The target is a DUF2383 domain-containing protein from Fibrobacter sp.

Target sequence: MNNQEIAESLMELVKLFSDTAWNYERALDQIQDEDLRLELSELHNEHIGNMENLNSYIRQLGEKTPAYEFSGEMSSELKAITSEMPDDEVIRTLRKNEKVINEKLSSVVEDVQIPELTHELEEEIENEKIYIDTLENLM

Starting minibinder: MAKSIEEAAREALEALARLPDGLNSIEIQAYARRNYGPELAAEVFIAVKDEMRRRLGPEYEEFMEVLKEYYFGDRERSAAEYEYYRRLLAR

In silico complex, binder last:
């Protein structure tokens, strides 16, 4: 892959992280349990940090990062949180969405041939496993 | 003396409401990380969301639909309603 192709793959990941951040926000709006809300906000915070890391790599490749404004449809690979979901279904949905992200990360790692970026993406994969485990323990 | 989380949230909301795209969750959490550090950001984010809900009351769900359209849909169509809510949330 050339730098532009790699950057485009990273931009797809940024889109998934931003769509998941939207889902965490909707979950926070409907869940009342204070401890659960804090845990969900911590996961939201982690995804913002992940987006910042990916945007740094996109810039190092000489490409423009996505703006904070997002135009376009939510990724069809992710399931949206809806207002009628009970809390346990919200958590299960967030967990399924994290598995989708983890699968995409694994695909991008296989395509990337820059050792420093591969290492960072492998760390993100380990973080995704932690997020998935966190969500499983909240069920 | 350190600010309370509630004071930080009110200041953050006022600052974010002055930005064209400050009222999305990505900008809110990023602002909190930059201004209060990553360890407090999650609590500040919740407090900002709670303050928005407090100010908007029953209109909060309509605001979230406007944000969804502005964010993921037809930004130009939703811009006037977004501006209305942005001004309402600013002090």

All structures and effects on binding described here are computer predictions, not measurements.

## Step 1: Arg33 and Leu67

With the starting binder as the template, Arg33 changes to Tyr and Leu67 to Ile. Arg33 forms a salt bridge with target Glu52, hydrogen-bonds to Asn45 and lies against Ile48, while Leu67 rests on target Trp22.

The variant is predicted to bind worse and is set aside. Neither new residue keeps a steady hold on the target. Tyrosine cannot replace arginine's positive charge, a likely cost, but the lost Trp22 contact may matter too.

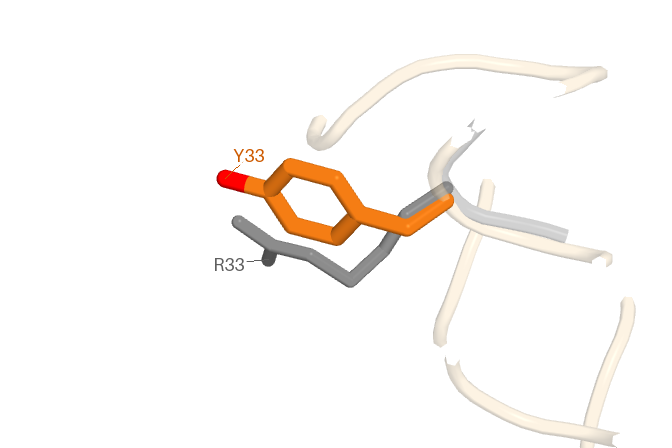
Arg33 to Tyr, with the old side chain in gray overlaid on the new pose and the new one in orange; target residues, blue in these close-ups, are too distant to appear. The close-ups each come from a single predicted structure, whose polar contacts are dashed; the description keeps to bonds found in a majority of the models.

## Step 2: Tyr60 and Met64

Binder Tyr60 changes to Arg and Met64 to Glu. Tyr60 hydrogen-bonds to target Asp29, and Met64 lies across target Trp22, Glu25 and Arg26.

Predicted binding is about the same, so the template stays. Arg60 finds no lasting partner, and Glu64 sits near the like charge of Asp29. That these losses cost so little suggests the original contacts are dispensable.

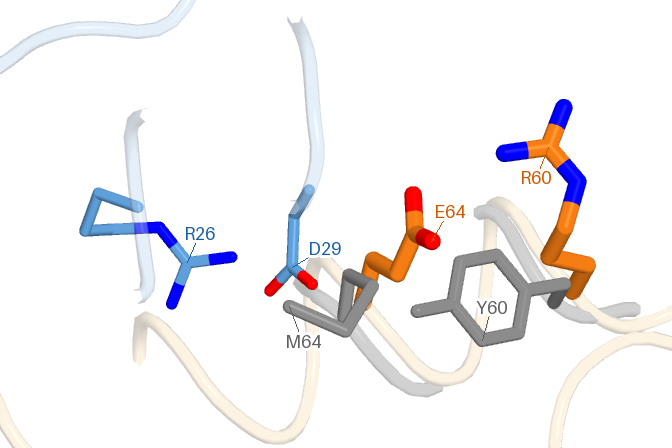
Tyr60 to Arg and Met64 to Glu, overlaid near target Arg26 and Asp29.

## Step 3: Arg33 and Met64

Binder Arg33 changes to Val and Met64 to Lys. The arginine reaches target Asn45, Ile48 and Glu52; the methionine touches Trp22, Glu25 and Arg26.

This pair is predicted to bind far worse and is dropped. No reliable arrangement of the complex emerges. Since position 64 has just tolerated a charged residue, suspicion falls on losing Arg33, though the changes are not tested separately.

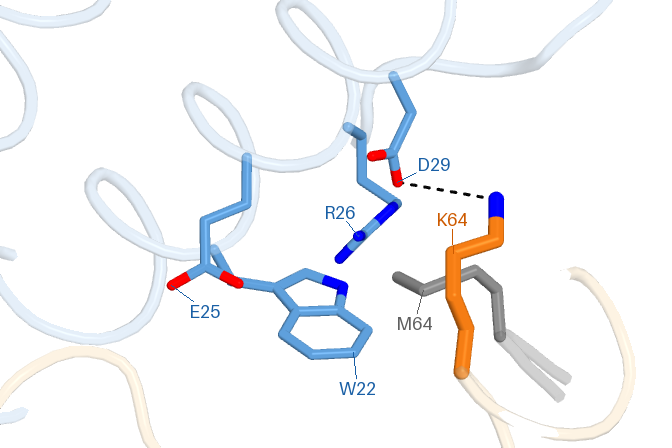
Met64 to Lys, with target Trp22, Glu25, Arg26 and Asp29.

## Step 4: Ala42

Binder Ala42 changes to Phe. The alanine nestles against target Ser41 and Glu42, and its backbone hydrogen-bonds to Ser41.

With this change alone, the binder is predicted to bind far worse, and the template stays. The model cannot place the variant with confidence. The helices probably approach too closely here to admit an aromatic ring.

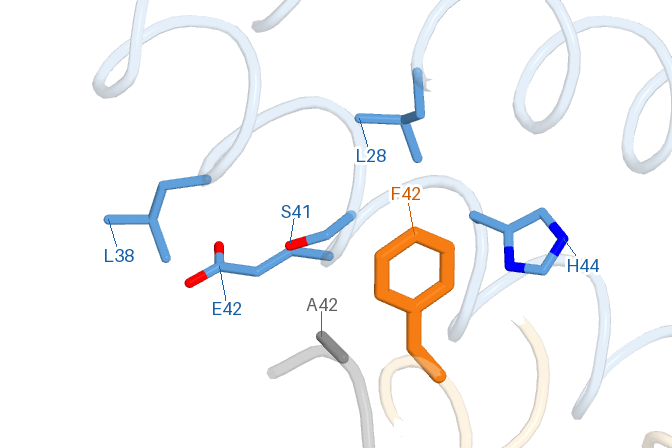
Ala42 to Phe, with target Leu28, Leu38, Ser41, Glu42 and His44.

## Step 5: Gln29

Binder Gln29 changes to Asn. The glutamine hydrogen-bonds to target His44 and the backbone of Ser41, and fits against His44, Asn45 and Ile48.

The result is predicted to bind worse and is not kept. Asn29 only grazes Asn45. It offers the same amide group on a side chain one carbon shorter, so reach is probably what this site requires.

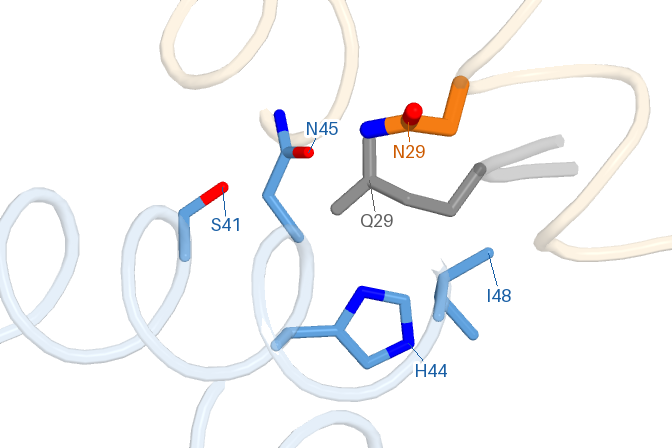
Gln29 to Asn, with target Ser41, His44, Asn45 and Ile48.

## Step 6: Pro38 and Phe72

Binder Pro38 changes to Arg and Phe72 to Leu. Pro38, in a loop, hydrogen-bonds through its backbone to target Asn45, and Phe72 leans on target Trp22.

Again the template stays, as the variant is predicted to bind worse. Arg38 makes no stable contact, and Leu72 leaves Trp22, forming a backbone hydrogen bond with target Phe70. Proline's rigidity may help position the loop, but either change could be responsible.

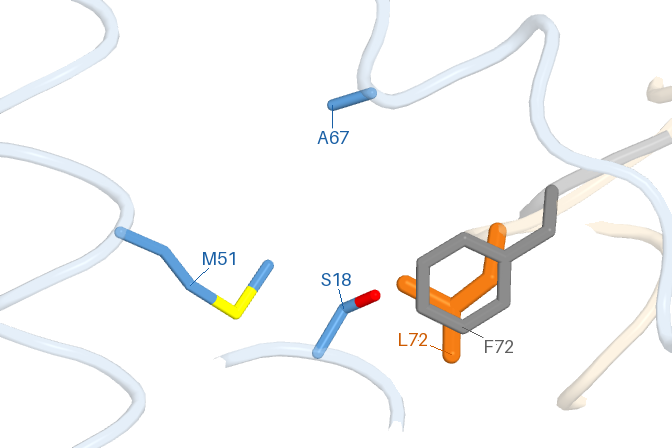
Phe72 to Leu, overlaid near target Ser18, Met51 and Ala67.

## Step 7: Ile46

Binder Ile46 changes to Met. The isoleucine sits against target Arg37, Leu38 and Ser41.

The methionine version is predicted to bind worse and is discarded. Met46 keeps Ser41 but trades Arg37 and Leu38 for Leu28, and binder Gln29 loses its hydrogen bond to the Ser41 backbone. Both side chains are hydrophobic, so the site appears to prefer a compact, branched shape.

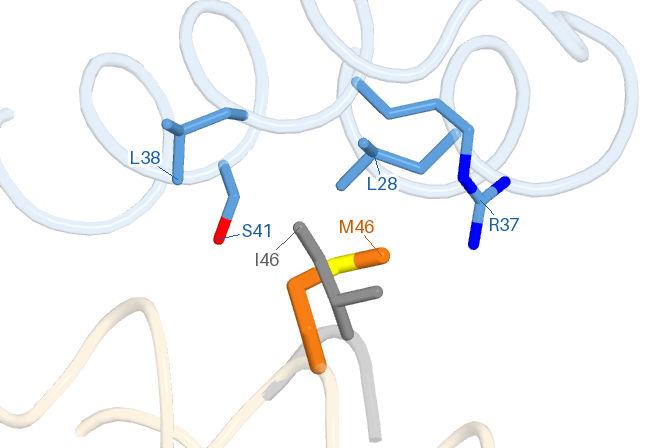
Ile46 to Met, with target Leu28, Arg37, Leu38 and Ser41.

## Step 8: Met64 and Phe72

Binder Met64 changes to Leu and Phe72 to Met. Both old residues touch target Trp22, and Met64 also meets Glu25 and Arg26.

Together the changes are predicted to bind better, and this design becomes the template. Leu64 now lies against target Asp29, while Met72 stays on Trp22. Flexible methionine may fit the tryptophan ring well, but the contacts do not clearly explain the gain or show which change supplies it.

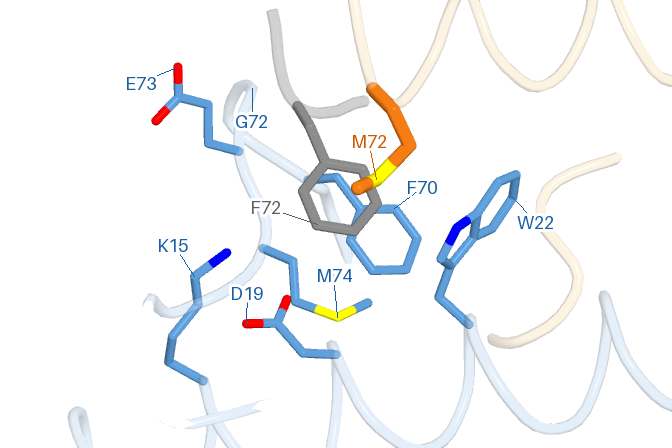
Phe72 to Met, with nearby target residues including Trp22, Phe70 and Met74.

## Step 9: Ile26 and Leu64

Binder Ile26 changes to Ala and Leu64 to Ser. Ile26 fills a largely hydrophobic patch formed by target Ser18, Ala21, Ile48, Met51 and Tyr68, and Leu64 contacts Asp29.

The variant is predicted to bind worse, leaving the template in place. The binder shifts, with Ala26 just brushing Ile48 and Ser64 only skimming Trp22, Arg26 and Asp29. Emptying the hydrophobic patch is a plausible cause, although Ser64 may contribute.

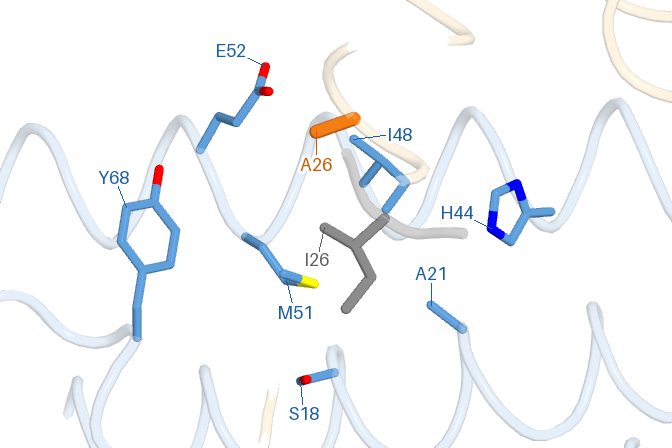
Ile26 to Ala, with target residues including Ser18, Ala21, Ile48, Met51 and Tyr68.

## Step 10: Phe45 and Ile46

Binder Phe45 changes to Met and Ile46 to Leu. Phe45 touches target Leu28 and His44, and Ile46 touches Arg37, Leu38 and Ser41.

This combination is predicted to bind better and is adopted as the template. Met45 lies against Ser41 and His44, while Leu46 retains all of isoleucine's partners, as methionine did not. Binder Ser25 also gains a backbone hydrogen bond to target Glu25. The pair may let the helices settle more snugly, though neither change can be credited alone.

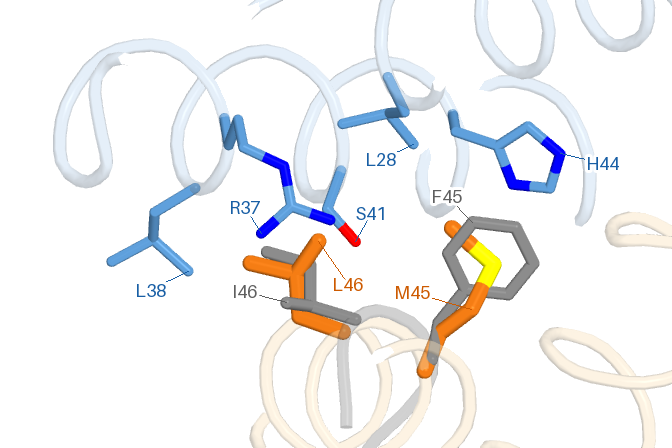
Phe45 to Met and Ile46 to Leu, with target Leu28, Arg37, Leu38, Ser41 and His44.

## Step 11: Arg33 and Leu64

Binder Arg33 changes to Lys, and Leu64 back to Met. Arg33 engages target Asn45, Ile48 and Glu52, and Leu64 rests on Asp29.

The design is predicted to bind far worse and is abandoned. The binder moves: Lys33 makes only glancing contact with Asn45 and no salt bridge, while Met64 returns to Trp22 and Glu25. Methionine served in earlier templates, so lysine is the likelier cause. Positive charge alone may not replace arginine's reach and broad hydrogen-bonding tip.

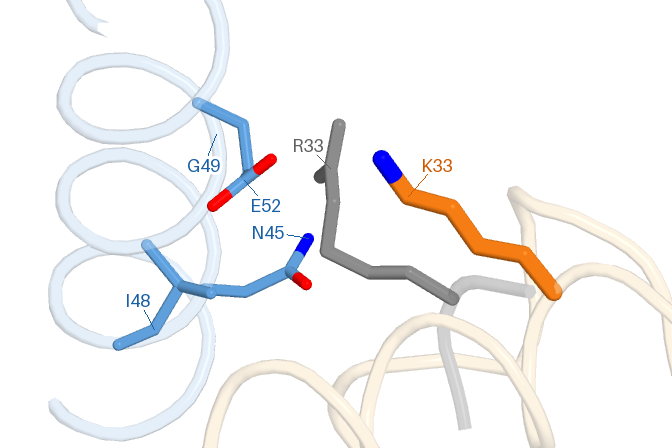
Arg33 to Lys, with target Asn45, Ile48, Gly49 and Glu52.

## Step 12: Glu43

Binder Glu43, which only brushes target Leu38, changes to Ala.

The variant is predicted to bind about as well as the template, which is retained. Ala43 has no consistent target contact, and this peripheral position seems to contribute little either way.

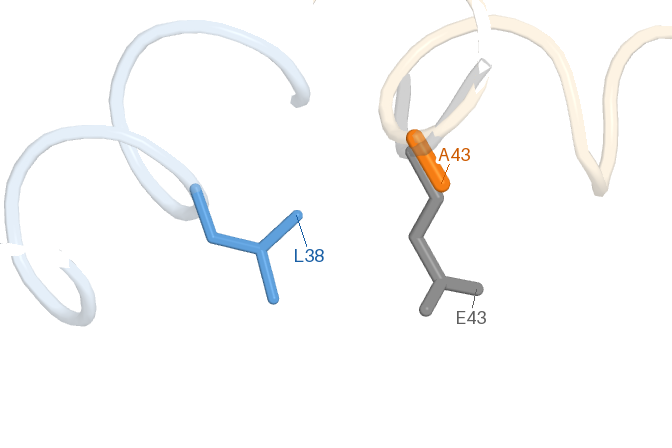
Glu43 to Ala, with target Leu38.

## Step 13: Gln29 and Ala42

Binder Gln29 changes to Asn and Ala42 to Val. Both old residues hydrogen-bond with target Ser41; Gln29 also contacts His44, Asn45 and Ile48, and Ala42 contacts Glu42.

The pair is predicted to bind far worse and is not carried forward. No dependable model of the complex results. Asn29 was already unfavorable in an earlier template, and branched valine may add crowding where alanine fits closely.

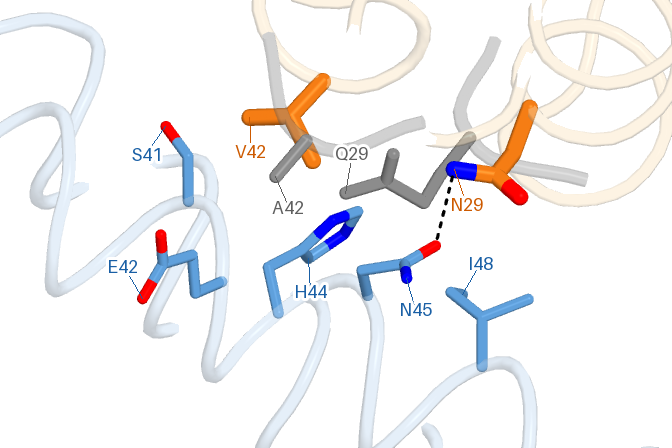
Gln29 to Asn and Ala42 to Val, with target Ser41, Glu42, His44, Asn45 and Ile48.

## Step 14: Leu46

Binder Leu46, which lies against target Arg37, Leu38 and Ser41, changes to Gln.

The template stays, because the glutamine version is predicted to bind far worse. Gln46 holds no steady contact, the binder slips out of position, and its Gln29 loses the bond to Ser41. A polar amide probably suits this site poorly compared with a branched hydrocarbon.

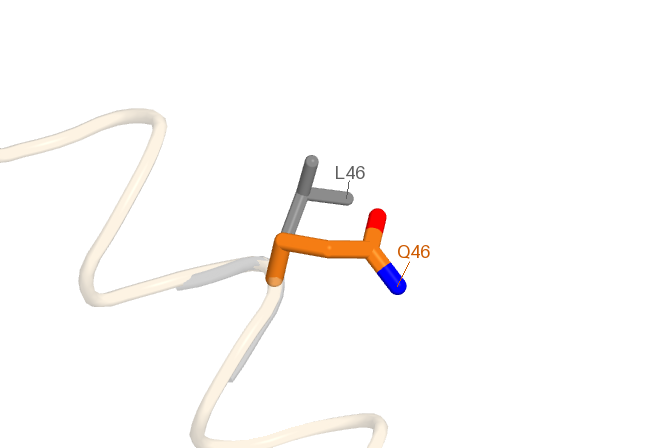
Leu46 to Gln, overlaid with no target residue near enough to draw.

## Step 15: Ser25 and Ala42

Binder Ser25 changes to Tyr and Ala42 to Asn. Ser25 hydrogen-bonds to target Glu25 and His44, and Ala42 sits tight against target Ser41 and Glu42.

This variant is predicted to bind far worse and is set aside. Its placement on the target is too uncertain to read contacts from. Both changes add bulk at close approaches, so either could push the proteins apart.

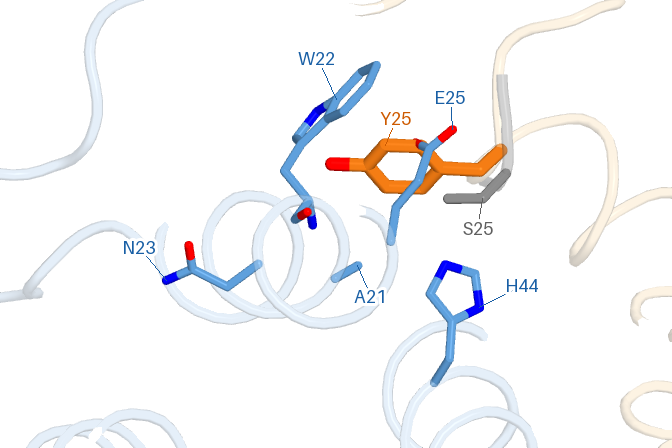
Ser25 to Tyr, laid onto the template's pose beside target Ala21, Trp22, Asn23, Glu25 and His44.

## Step 16: Ser25

Binder Ser25 changes to Gly. The serine's side chain hydrogen-bonds to target Glu25 and His44, and its backbone also bonds to Glu25.

The glycine version is predicted to bind better and becomes the template. Gly25 keeps only the backbone hydrogen bond, while binder Ile26 regains target Ser18, Lys49 settles against Glu25, and Met72 reaches Met74. Removing the side chain may allow a closer fit that outweighs the lost hydrogen bonds.

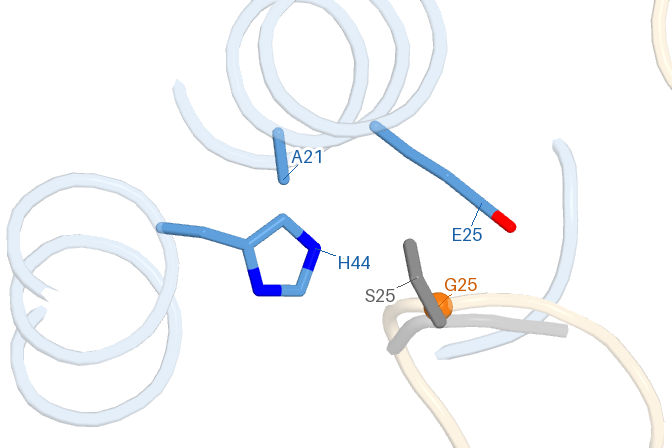
Ser25 to Gly, with target Ala21, Glu25 and His44.

## The final design and what the target favors

The best design carries Ser25 to Gly, Phe45 to Met, Ile46 to Leu, Met64 to Leu and Phe72 to Met. It is predicted to bind far better than the starting binder, and its interface is modelled with confidence.

Final sequence: MAKSIEEAAREALEALARLPDGLNGIEIQAYARRNYGPELAAEVMLAVKDEMRRRLGPEYEEFLEVLKEYYMGDRERSAAEYEYYRRLLAR

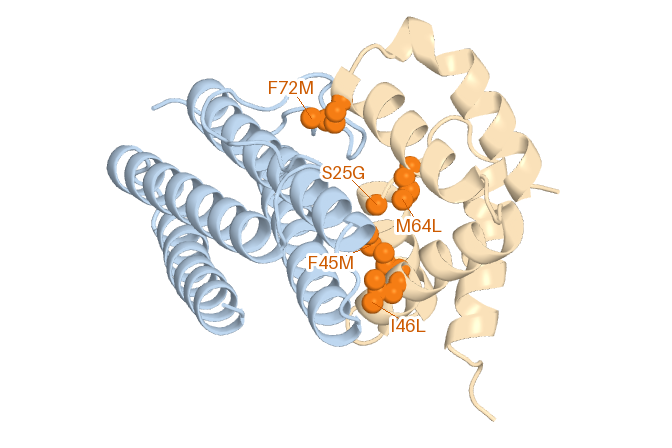
The final complex, with the target in pale blue, the binder in pale orange and the changed side chains as orange spheres.

The predictions favor a binder that holds the target helix running from Arg37 to Glu52 with long polar side chains: Gln29 for target Ser41 and His44, and Arg33 for Asn45 and Glu52. Around these they favor branched hydrophobic residues, with Ile26 in the patch by target Ile48, Met51 and Tyr68, and Leu46 against Arg37 and Leu38. The closest approaches suit the smallest residues, Gly25 by target Glu25 and Ala42 by Ser41.

Met45 is favored in combination with Leu46, and Met72, on target Trp22, in combination with Leu64. Binder Lys49 and Asp50 add salt bridges but were never varied, while positions 43, 60 and 64 appear more forgiving. The predictions argue against bulk at binder positions 25 and 42, a polar or unbranched side chain at 46, shortening Ile26 or Gln29, and replacing Arg33, even with lysine.